# Side-chain substitutions in a minibinder against Enterocin A Immunity

The target is the Enterocin A Immunity protein from Enterococcaceae.

Target sequence: MKDIKILKTQYQILLDNLIHYGDKSNIPQIQTIKYILNLLDSNPDMTQIKTMNESLYPPRGGLGEFYVWDDDYDKRIDLNEPIDKAKSITWEILMKD

Starting minibinder sequence: MSEEERVRRMLRWVRQQFRLYLRRNGLGDRLSREEKRRVFEEIAARLLLPGEAERILEAERRR

Computed backbone of the complex, before any changes:
């Protein structure tokens, strides 16, 4: 269980940023993350969540190409740092085994 | 923050995204050096303004 709490926190960060900054192409990732968060709250199935996490990173588009833009690169890096951490932490928890 | 520090942060950011891209797609040992360079440049162009990307690529070439 500590992993479930960490996953919930990190997926919520991703969801908030996708809703705030994303576009129509990110709707599938938003829907998938909402479903993952629901599973984490109710009946966590780590195998199912792992499969859904993989679907967030298609070869083109998806979370792999999702970044927040700002013309000020200091702000741009700072805005993306929690997003990049959330991508990495969720991947490490789910895909390491 | 100094310009040198900004370039280092940007380079670290691009390198991190590049490594994650290769890892998530299982490409680390499947791409040639030239293909890796093109992927790196593509990621830099996605994350940075053209002038910023030029500074990063110059720094990468200098080693």
């Amino acid at each position: 269980m500590k992993d479930i709490k960490i996953l919930k926190t990190q997926y919520q960060i991703l969801l908030d940023n996708l809703i705030h900054y994303g576009d129509k192409s990110n709707i599938p990732q938003i829907q998938t993350i909402k479903y993952i968060l629901n599973l984490l709250d109710s009946n966590p199935d780590m195998t199912q969540i792992k499969t859904m996490n993989e679907s967030l990173y298609p070869p083109r588009g998806g979370l792999g190409e999702f970044y927040v833009w700002d013309d000020d690169y200091d702000k741009r890096i700072d805005l993306n740092e929690p997003i990049d951490k959330a991508k990495s932490i969720t991947w490490e928890i789910l895909m390491k085994d | 923050m100094s310009e040198e520090e900004r370039v280092r942060r940007m380079l670290r950011w691009v390198r991190q995204q590049f490594r994650l891209y290769l890892r998530r797609n299982g490409l680390g040992d499947r791409l040639s050096r030239e293909e890796k360079r093109r992927v790196f440049e593509e990621i830099a162009a996605r994350l940075l303004l053209p002038g910023e990307a030029e500074r990063i690529l110059e720094a990468e070439r200098r080693r």

All structures and binding effects described here are inferred by computation rather than observed in experiments.

## The binder's charged surface

Round 1 introduces Arg9Glu into the binder's first helix, where the arginine rests against target Ile77 and forms a salt bridge with target Asp78. Given this substitution, predicted binding drops. The variant cannot be placed reliably on the target, so its contacts are unknown. Charge reversal probably turns the attraction to Asp78 into repulsion, and the starting design remains the parent sequence.

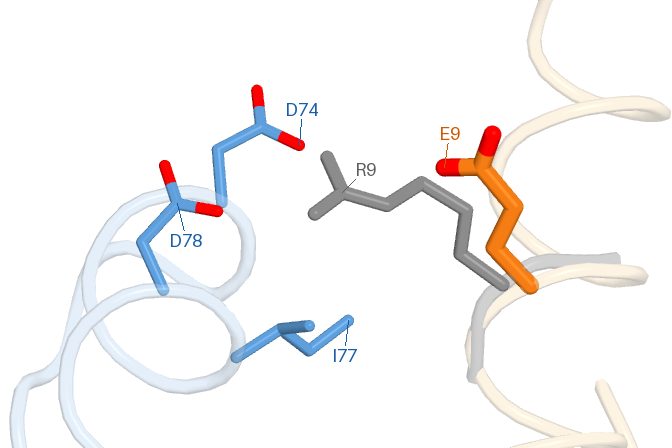
Arg9Glu, laid onto the earlier design's pose near Asp74, Ile77 and Asp78, with the old side chain gray, the new one orange and target residues blue. Here and below, any dashes link polar atoms that lie close in one sampled model; the discussion ignores those that don't recur across predictions.

Round 2 tests Arg46Tyr in the second helix. The arginine lies against target Glu65 and Tyr67 and pairs with the charge of Glu65, although it is also close to the positive target Arg60. Engineered into the parent sequence, the substitution is predicted to loosen binding and is discarded. No dependable binding mode emerges. Losing the salt bridge may cost more than is gained by relieving repulsion from Arg60.

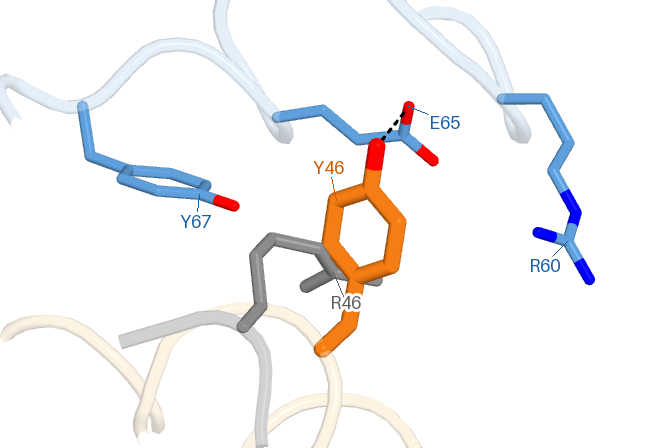
Arg46Tyr beside target Arg60, Glu65 and Tyr67.

Round 3 combines Arg46Lys + Glu52Arg, altering both the partner of target Glu65 and a third-helix glutamate that forms a salt bridge with target Arg76. The computed change in binding is a decrease, and neither substitution is kept. The arrangement of the complex is uncertain. An arginine facing Arg76 is a plausible cause, but its effect cannot be separated from that of the shorter lysine at position 46.

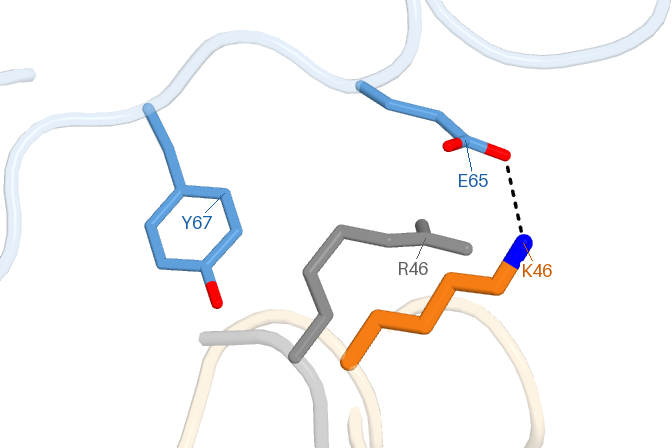
Arg46Lys near target Glu65 and Tyr67.

Round 4 makes Glu3Gln near the start of the first helix, at a residue with no persistent contact with the target. Predicted binding stays about level, and the parent sequence is unchanged. Glutamine likewise makes no lasting contact, which suggests that this charge matters little to the interface.

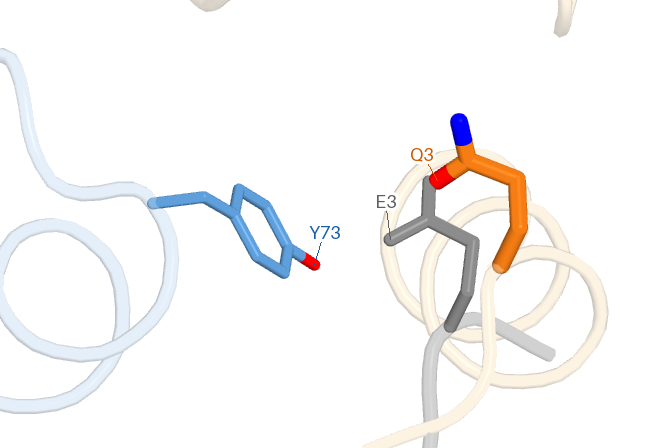
Glu3Gln with target Tyr73.

Round 5 introduces Arg6Met, replacing a first-helix residue that lies against target Tyr73 and forms a salt bridge with target Asp74. The substitution is expected to weaken binding and is set aside. The variant has no well-defined position on the target. Methionine could still offer a flexible chain to the aromatic ring, so the missing positive charge near Asp74 is a likely explanation.

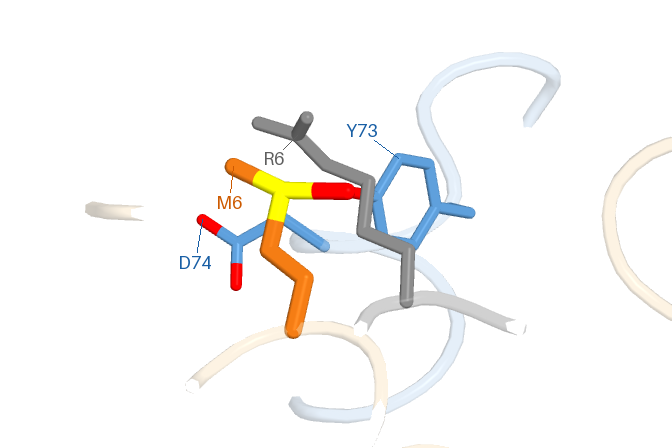
Arg6Met beside target Tyr73 and Asp74.

Round 6 applies Glu52Ala, shortening the binder side chain that pairs with target Arg76. The modelled effect is a loss of binding, so the glutamate stays. The prediction does not settle on a trustworthy complex. Alanine has neither the reach nor the charge to engage Arg76, and the salt bridge may help fix the third helix in place.

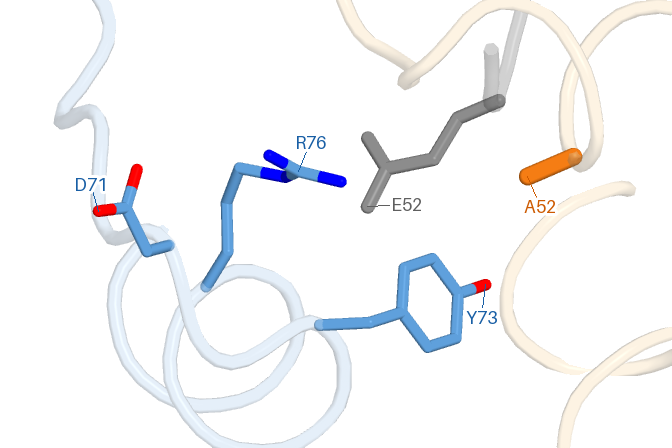
Glu52Ala near target Asp71, Tyr73 and Arg76.

## Around target Tyr73, Glu65 and Arg76

Round 7 tests Met10Leu in the first helix, where the methionine touches target Tyr73. With this substitution, predicted binding rises, and the variant becomes the parent sequence. Leucine maintains the contact with Tyr73, while binder Arg9 gains a salt bridge with target Asp74. The branched, less flexible side chain may seat the helix more firmly against the ring.

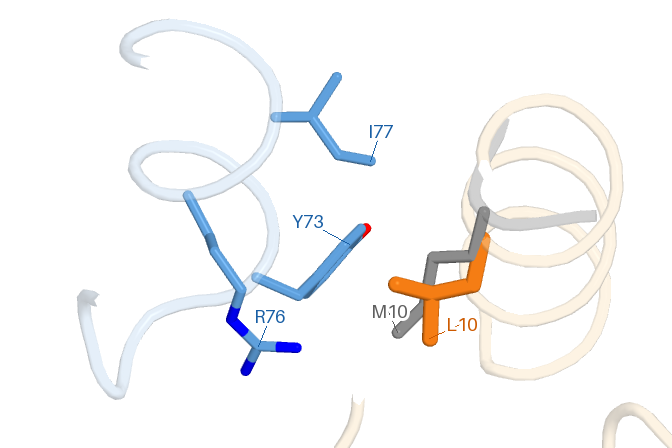
Met10Leu among target Tyr73, Arg76 and Ile77.

Round 8 returns to Arg46Tyr, now alongside Leu10. Here the arginine contacts target Glu65 and forms a salt bridge with it, remains near target Arg60, and has a backbone hydrogen bond with target Tyr67. In this parent sequence too, the substitution is predicted to loosen binding and is not retained. Tyrosine lies against Tyr67 and hydrogen-bonds to the backbone of Glu65, but these neutral interactions apparently do not compensate for the lost charge pair.

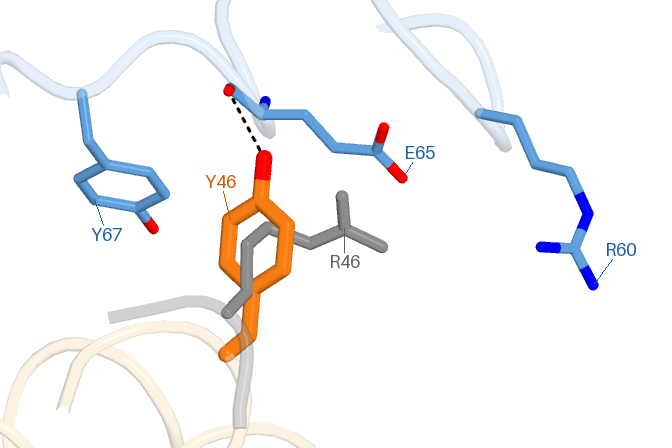
Arg46Tyr with target Arg60, Glu65 and Tyr67.

Round 9 makes Arg6Lys. In the current parent sequence, the arginine touches target Tyr73 but no longer pairs with target Asp74. The computed change in binding is an increase, and Lys6 is carried forward. Lysine also rests on Tyr73, so the contacts do not explain its advantage. Taken with the methionine result, this suggests that a positive charge is useful near the target's aspartates even without a direct salt bridge.

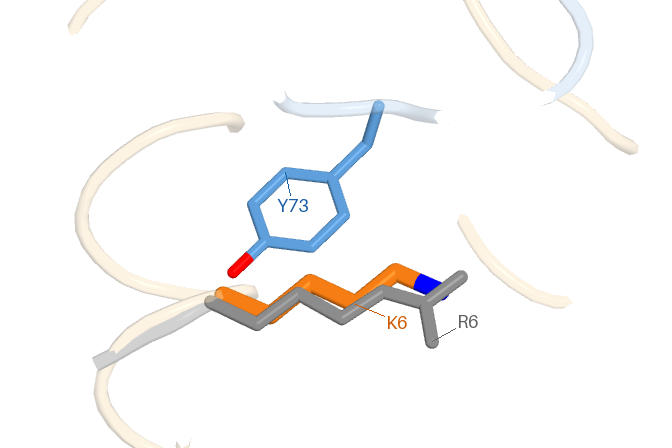
Arg6Lys beside target Tyr73.

Round 10 repeats Glu52Ala in the binder carrying Lys6 and Leu10, where the glutamate still pairs with target Arg76. Predicted binding falls sharply, and the substitution is rejected. Once again, the variant's placement is unreliable. A loss in both backgrounds strengthens the inference that this salt bridge anchors the binder.

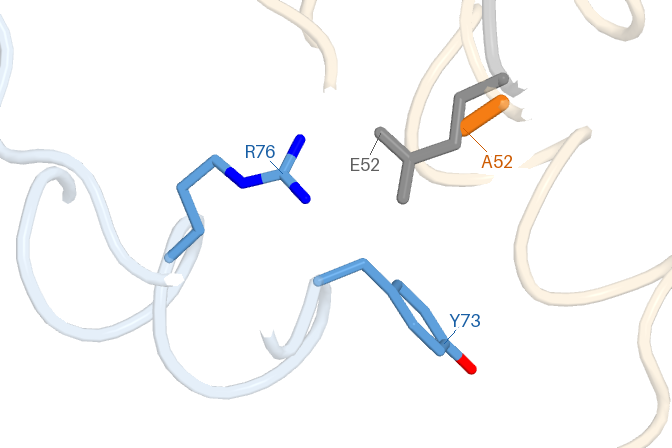
Glu52Ala, laid onto the earlier design's pose near target Tyr73 and Arg76.

## Around target Tyr57, Tyr67 and Trp91

Round 11 combines Arg24Thr + Asn25Gln at the far end of the first helix. Arg24 lies against target Tyr57 and Trp91, whereas Asn25 only grazes target Pro59. Engineered into the parent sequence, the pair is predicted to tighten binding, and both substitutions are adopted. Threonine preserves the aromatic contacts, Gln25 hydrogen-bonds to the backbone of Tyr57, and binder Leu20 now meets target Lys87. Meanwhile, binder Arg23 loses its salt bridge with target Glu92, and binder Arg46 loses its packing against target Tyr67. A compact residue at 24 and a longer amide at 25 may improve the fit, but neither can be credited alone.

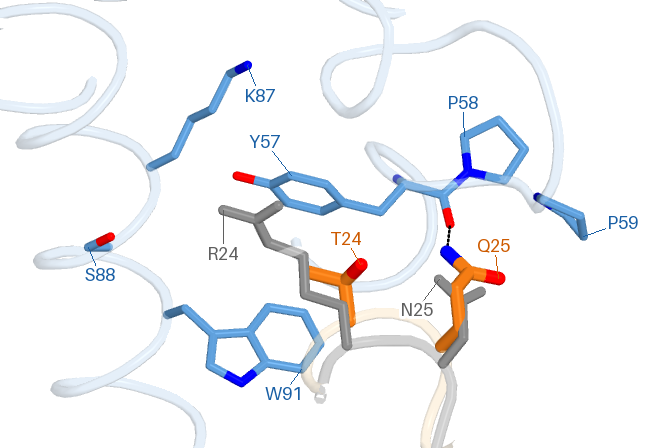
Arg24Thr + Asn25Gln near target Tyr57, Pro58, Pro59, Lys87, Ser88 and Trp91.

Round 12 tests Leu47Thr in the second helix. The leucine sits against target Tyr67 and has a backbone hydrogen bond with target Arg76. The modelled effect is a decrease in binding, so leucine is retained. Threonine keeps both interactions, and binder Gln25 even gains a hydrogen bond to the backbone of target Pro58. The contacts therefore give no clear reason, although the smaller, more polar threonine may cover Tyr67 less well and is generally less suited to a helix.

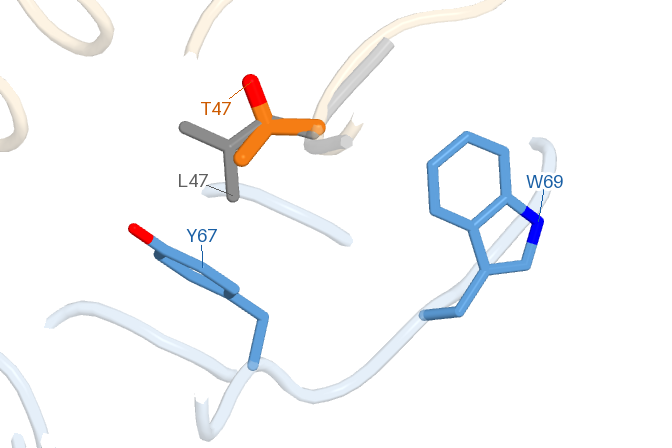
Leu47Thr beside target Tyr67 and Trp69.

Round 13 introduces Gln17His in the middle of the first helix, where glutamine touches target Tyr67 and hydrogen-bonds to target Asp84. Predicted binding remains about the same, and the parent sequence keeps glutamine. Histidine preserves the hydrogen bond and lies against Asp84 instead of Tyr67, while binder Arg46 regains its packing with Tyr67. Either side chain seems an adequate hydrogen-bond donor for this aspartate.

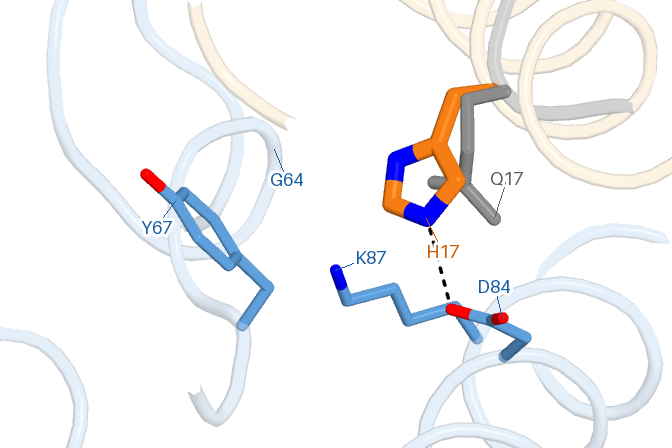
Gln17His among target Gly64, Tyr67, Asp84 and Lys87.

Round 14 makes Leu20Phe, one helical turn further along, where the leucine contacts target Lys87. The substitution is expected to strengthen binding and enters the parent sequence. Phenylalanine still touches Lys87 and also reaches target Tyr57, Ser88 and Trp91. Its broad ring probably fills space that leucine leaves open, burying nonpolar surface beside the target's aromatic side chains.

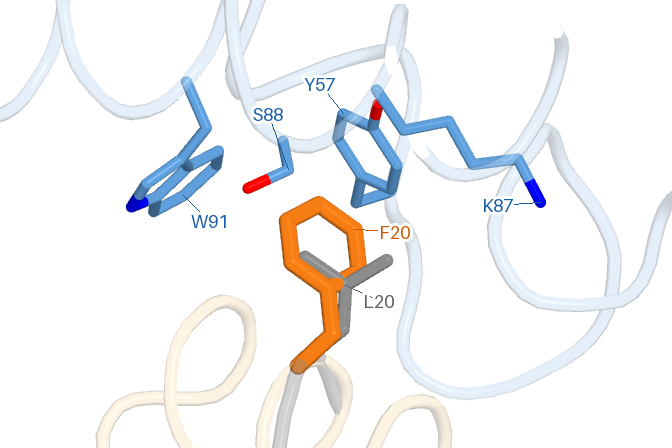
Leu20Phe among target Tyr57, Lys87, Ser88 and Trp91.

Round 15 applies Gln25Trp to the binder residue that hydrogen-bonds to the backbone of target Tyr57. The computed change in binding is a decrease, and glutamine stays. Tryptophan lies against target Pro58 and Pro59, but the hydrogen bond disappears and binder Thr24 loses contact with Tyr57. The bulky ring may nudge this end of the helix away from the target loop, at a cost that the proline contacts do not repay.

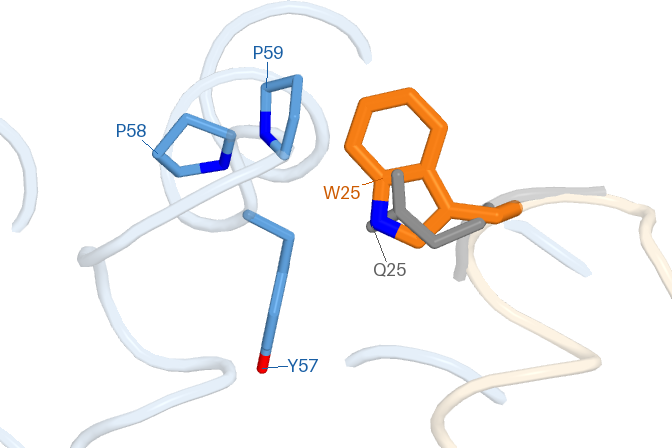
Gln25Trp beside target Tyr57, Pro58 and Pro59.

## The binder loop near target Trp69, and the edge near Glu92

Round 16 tests Leu48Phe in the loop after the binder's second helix, where leucine makes only marginal contact with target Trp69 and Arg76. Given this substitution, predicted binding drops steeply, and the variant is discarded. Phenylalanine touches the same residues just as lightly, so the contacts do not account for the loss. Leucine may instead support the shape of the loop, whose neighbouring residues engage the target.

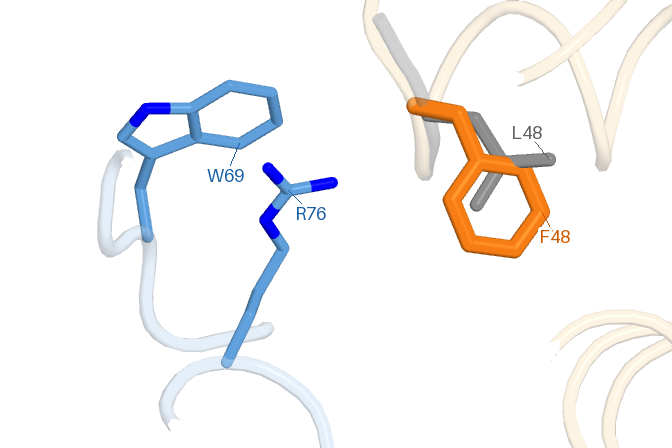
Leu48Phe near target Trp69 and Arg76.

Round 17 introduces Arg23Lys in the first helix, where the arginine now rests against target Trp91. Engineered into the parent sequence, the substitution leaves predicted binding essentially unchanged and is not adopted. Lysine keeps the Trp91 contact and adds a salt bridge with target Glu92. That pairing seems to contribute little, consistent with the predicted gain in round 11 despite its loss.

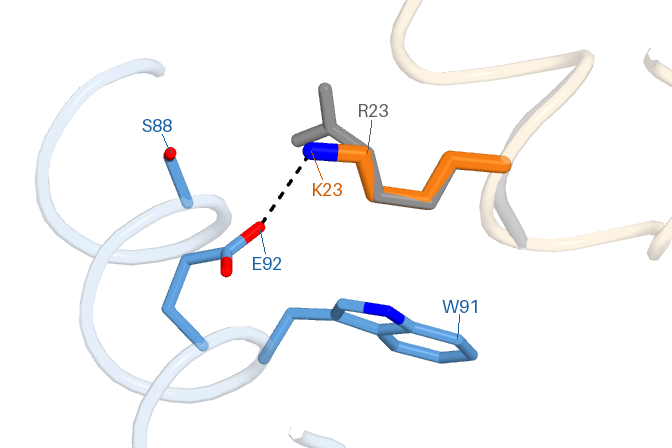
Arg23Lys beside target Ser88, Trp91 and Glu92.

Round 18 makes Leu48Lys, placing a charge at the loop position that only brushes target Trp69 and Arg76. The modelled effect is a large decrease in binding, and the parent sequence stands. Lysine settles against Trp69 and binder Pro50 meets target Tyr73, but binder Leu49 loses Trp69 and binder Glu52 loses its salt bridge with Arg76. These shifts suggest a rearranged loop, perhaps aggravated by positive charge near Arg76. Since phenylalanine also fares badly, the position probably depends on leucine's size and shape as well as its hydrophobicity.

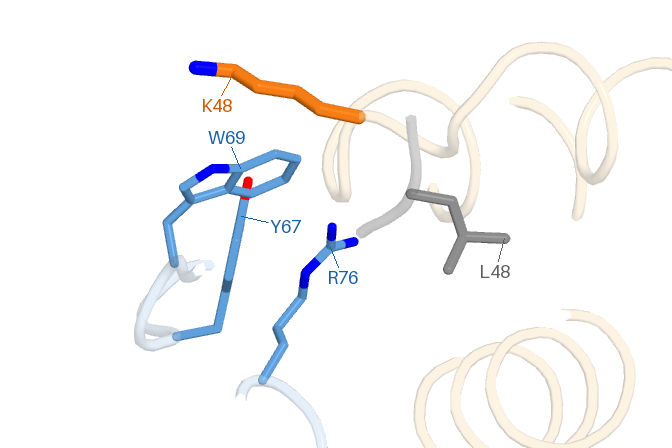
Leu48Lys near target Tyr67, Trp69 and Arg76.

## The interface as a whole

The best design overall comes from round 14 and carries Arg6Lys + Met10Leu + Leu20Phe + Arg24Thr + Asn25Gln. Its predicted binding is far better than that of the starting design, and its interface is modelled with confidence.

Final minibinder sequence: MSEEEKVRRLLRWVRQQFRFYLRTQGLGDRLSREEKRRVFEEIAARLLLPGEAERILEAERRR

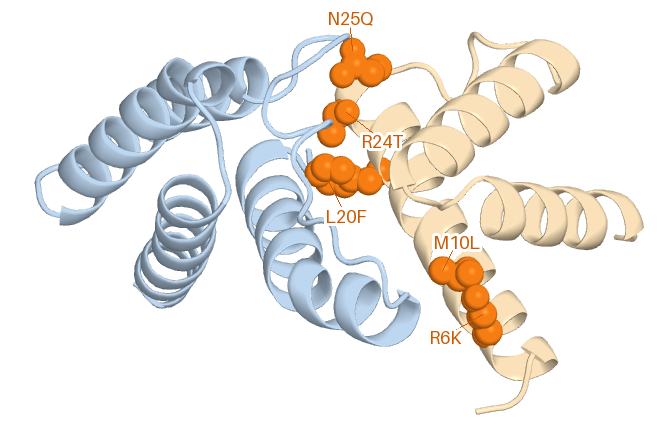
The final complex, with the target pale blue, the binder pale orange and the side chains that differ from the start shown as orange spheres.

Along the binder's first helix, the predictions favor lysine at 6 and leucine at 10 against target Tyr73, with arginine at 9 pairing with target Asp74 and Asp78. Binder Trp13, never varied here, covers target Arg76, Ile77 and Asn80 and hydrogen-bonds to target Asp84, which also accepts glutamine or histidine at binder position 17. Toward target Tyr57 and Trp91, the favored arrangement is an aromatic ring at 20, together with the combination of a compact threonine at 24 and a glutamine at 25 that reaches the target backbone. Binder positions 3 and 23 tolerate the conservative changes tried.

In the rest of the binder, the predictions favor arginine at 46 for target Glu65, leucine at 47 against target Tyr67, and glutamate at 52 for target Arg76. They also favor leucine at 48, probably to shape the loop that presents binder Leu49 to target Trp69. They disfavor removing or reversing the charges at binder positions 6, 9, 46 and 52, placing threonine at 47 or tryptophan at 25, and above all shortening Glu52 or exchanging Leu48 for an aromatic or positively charged residue.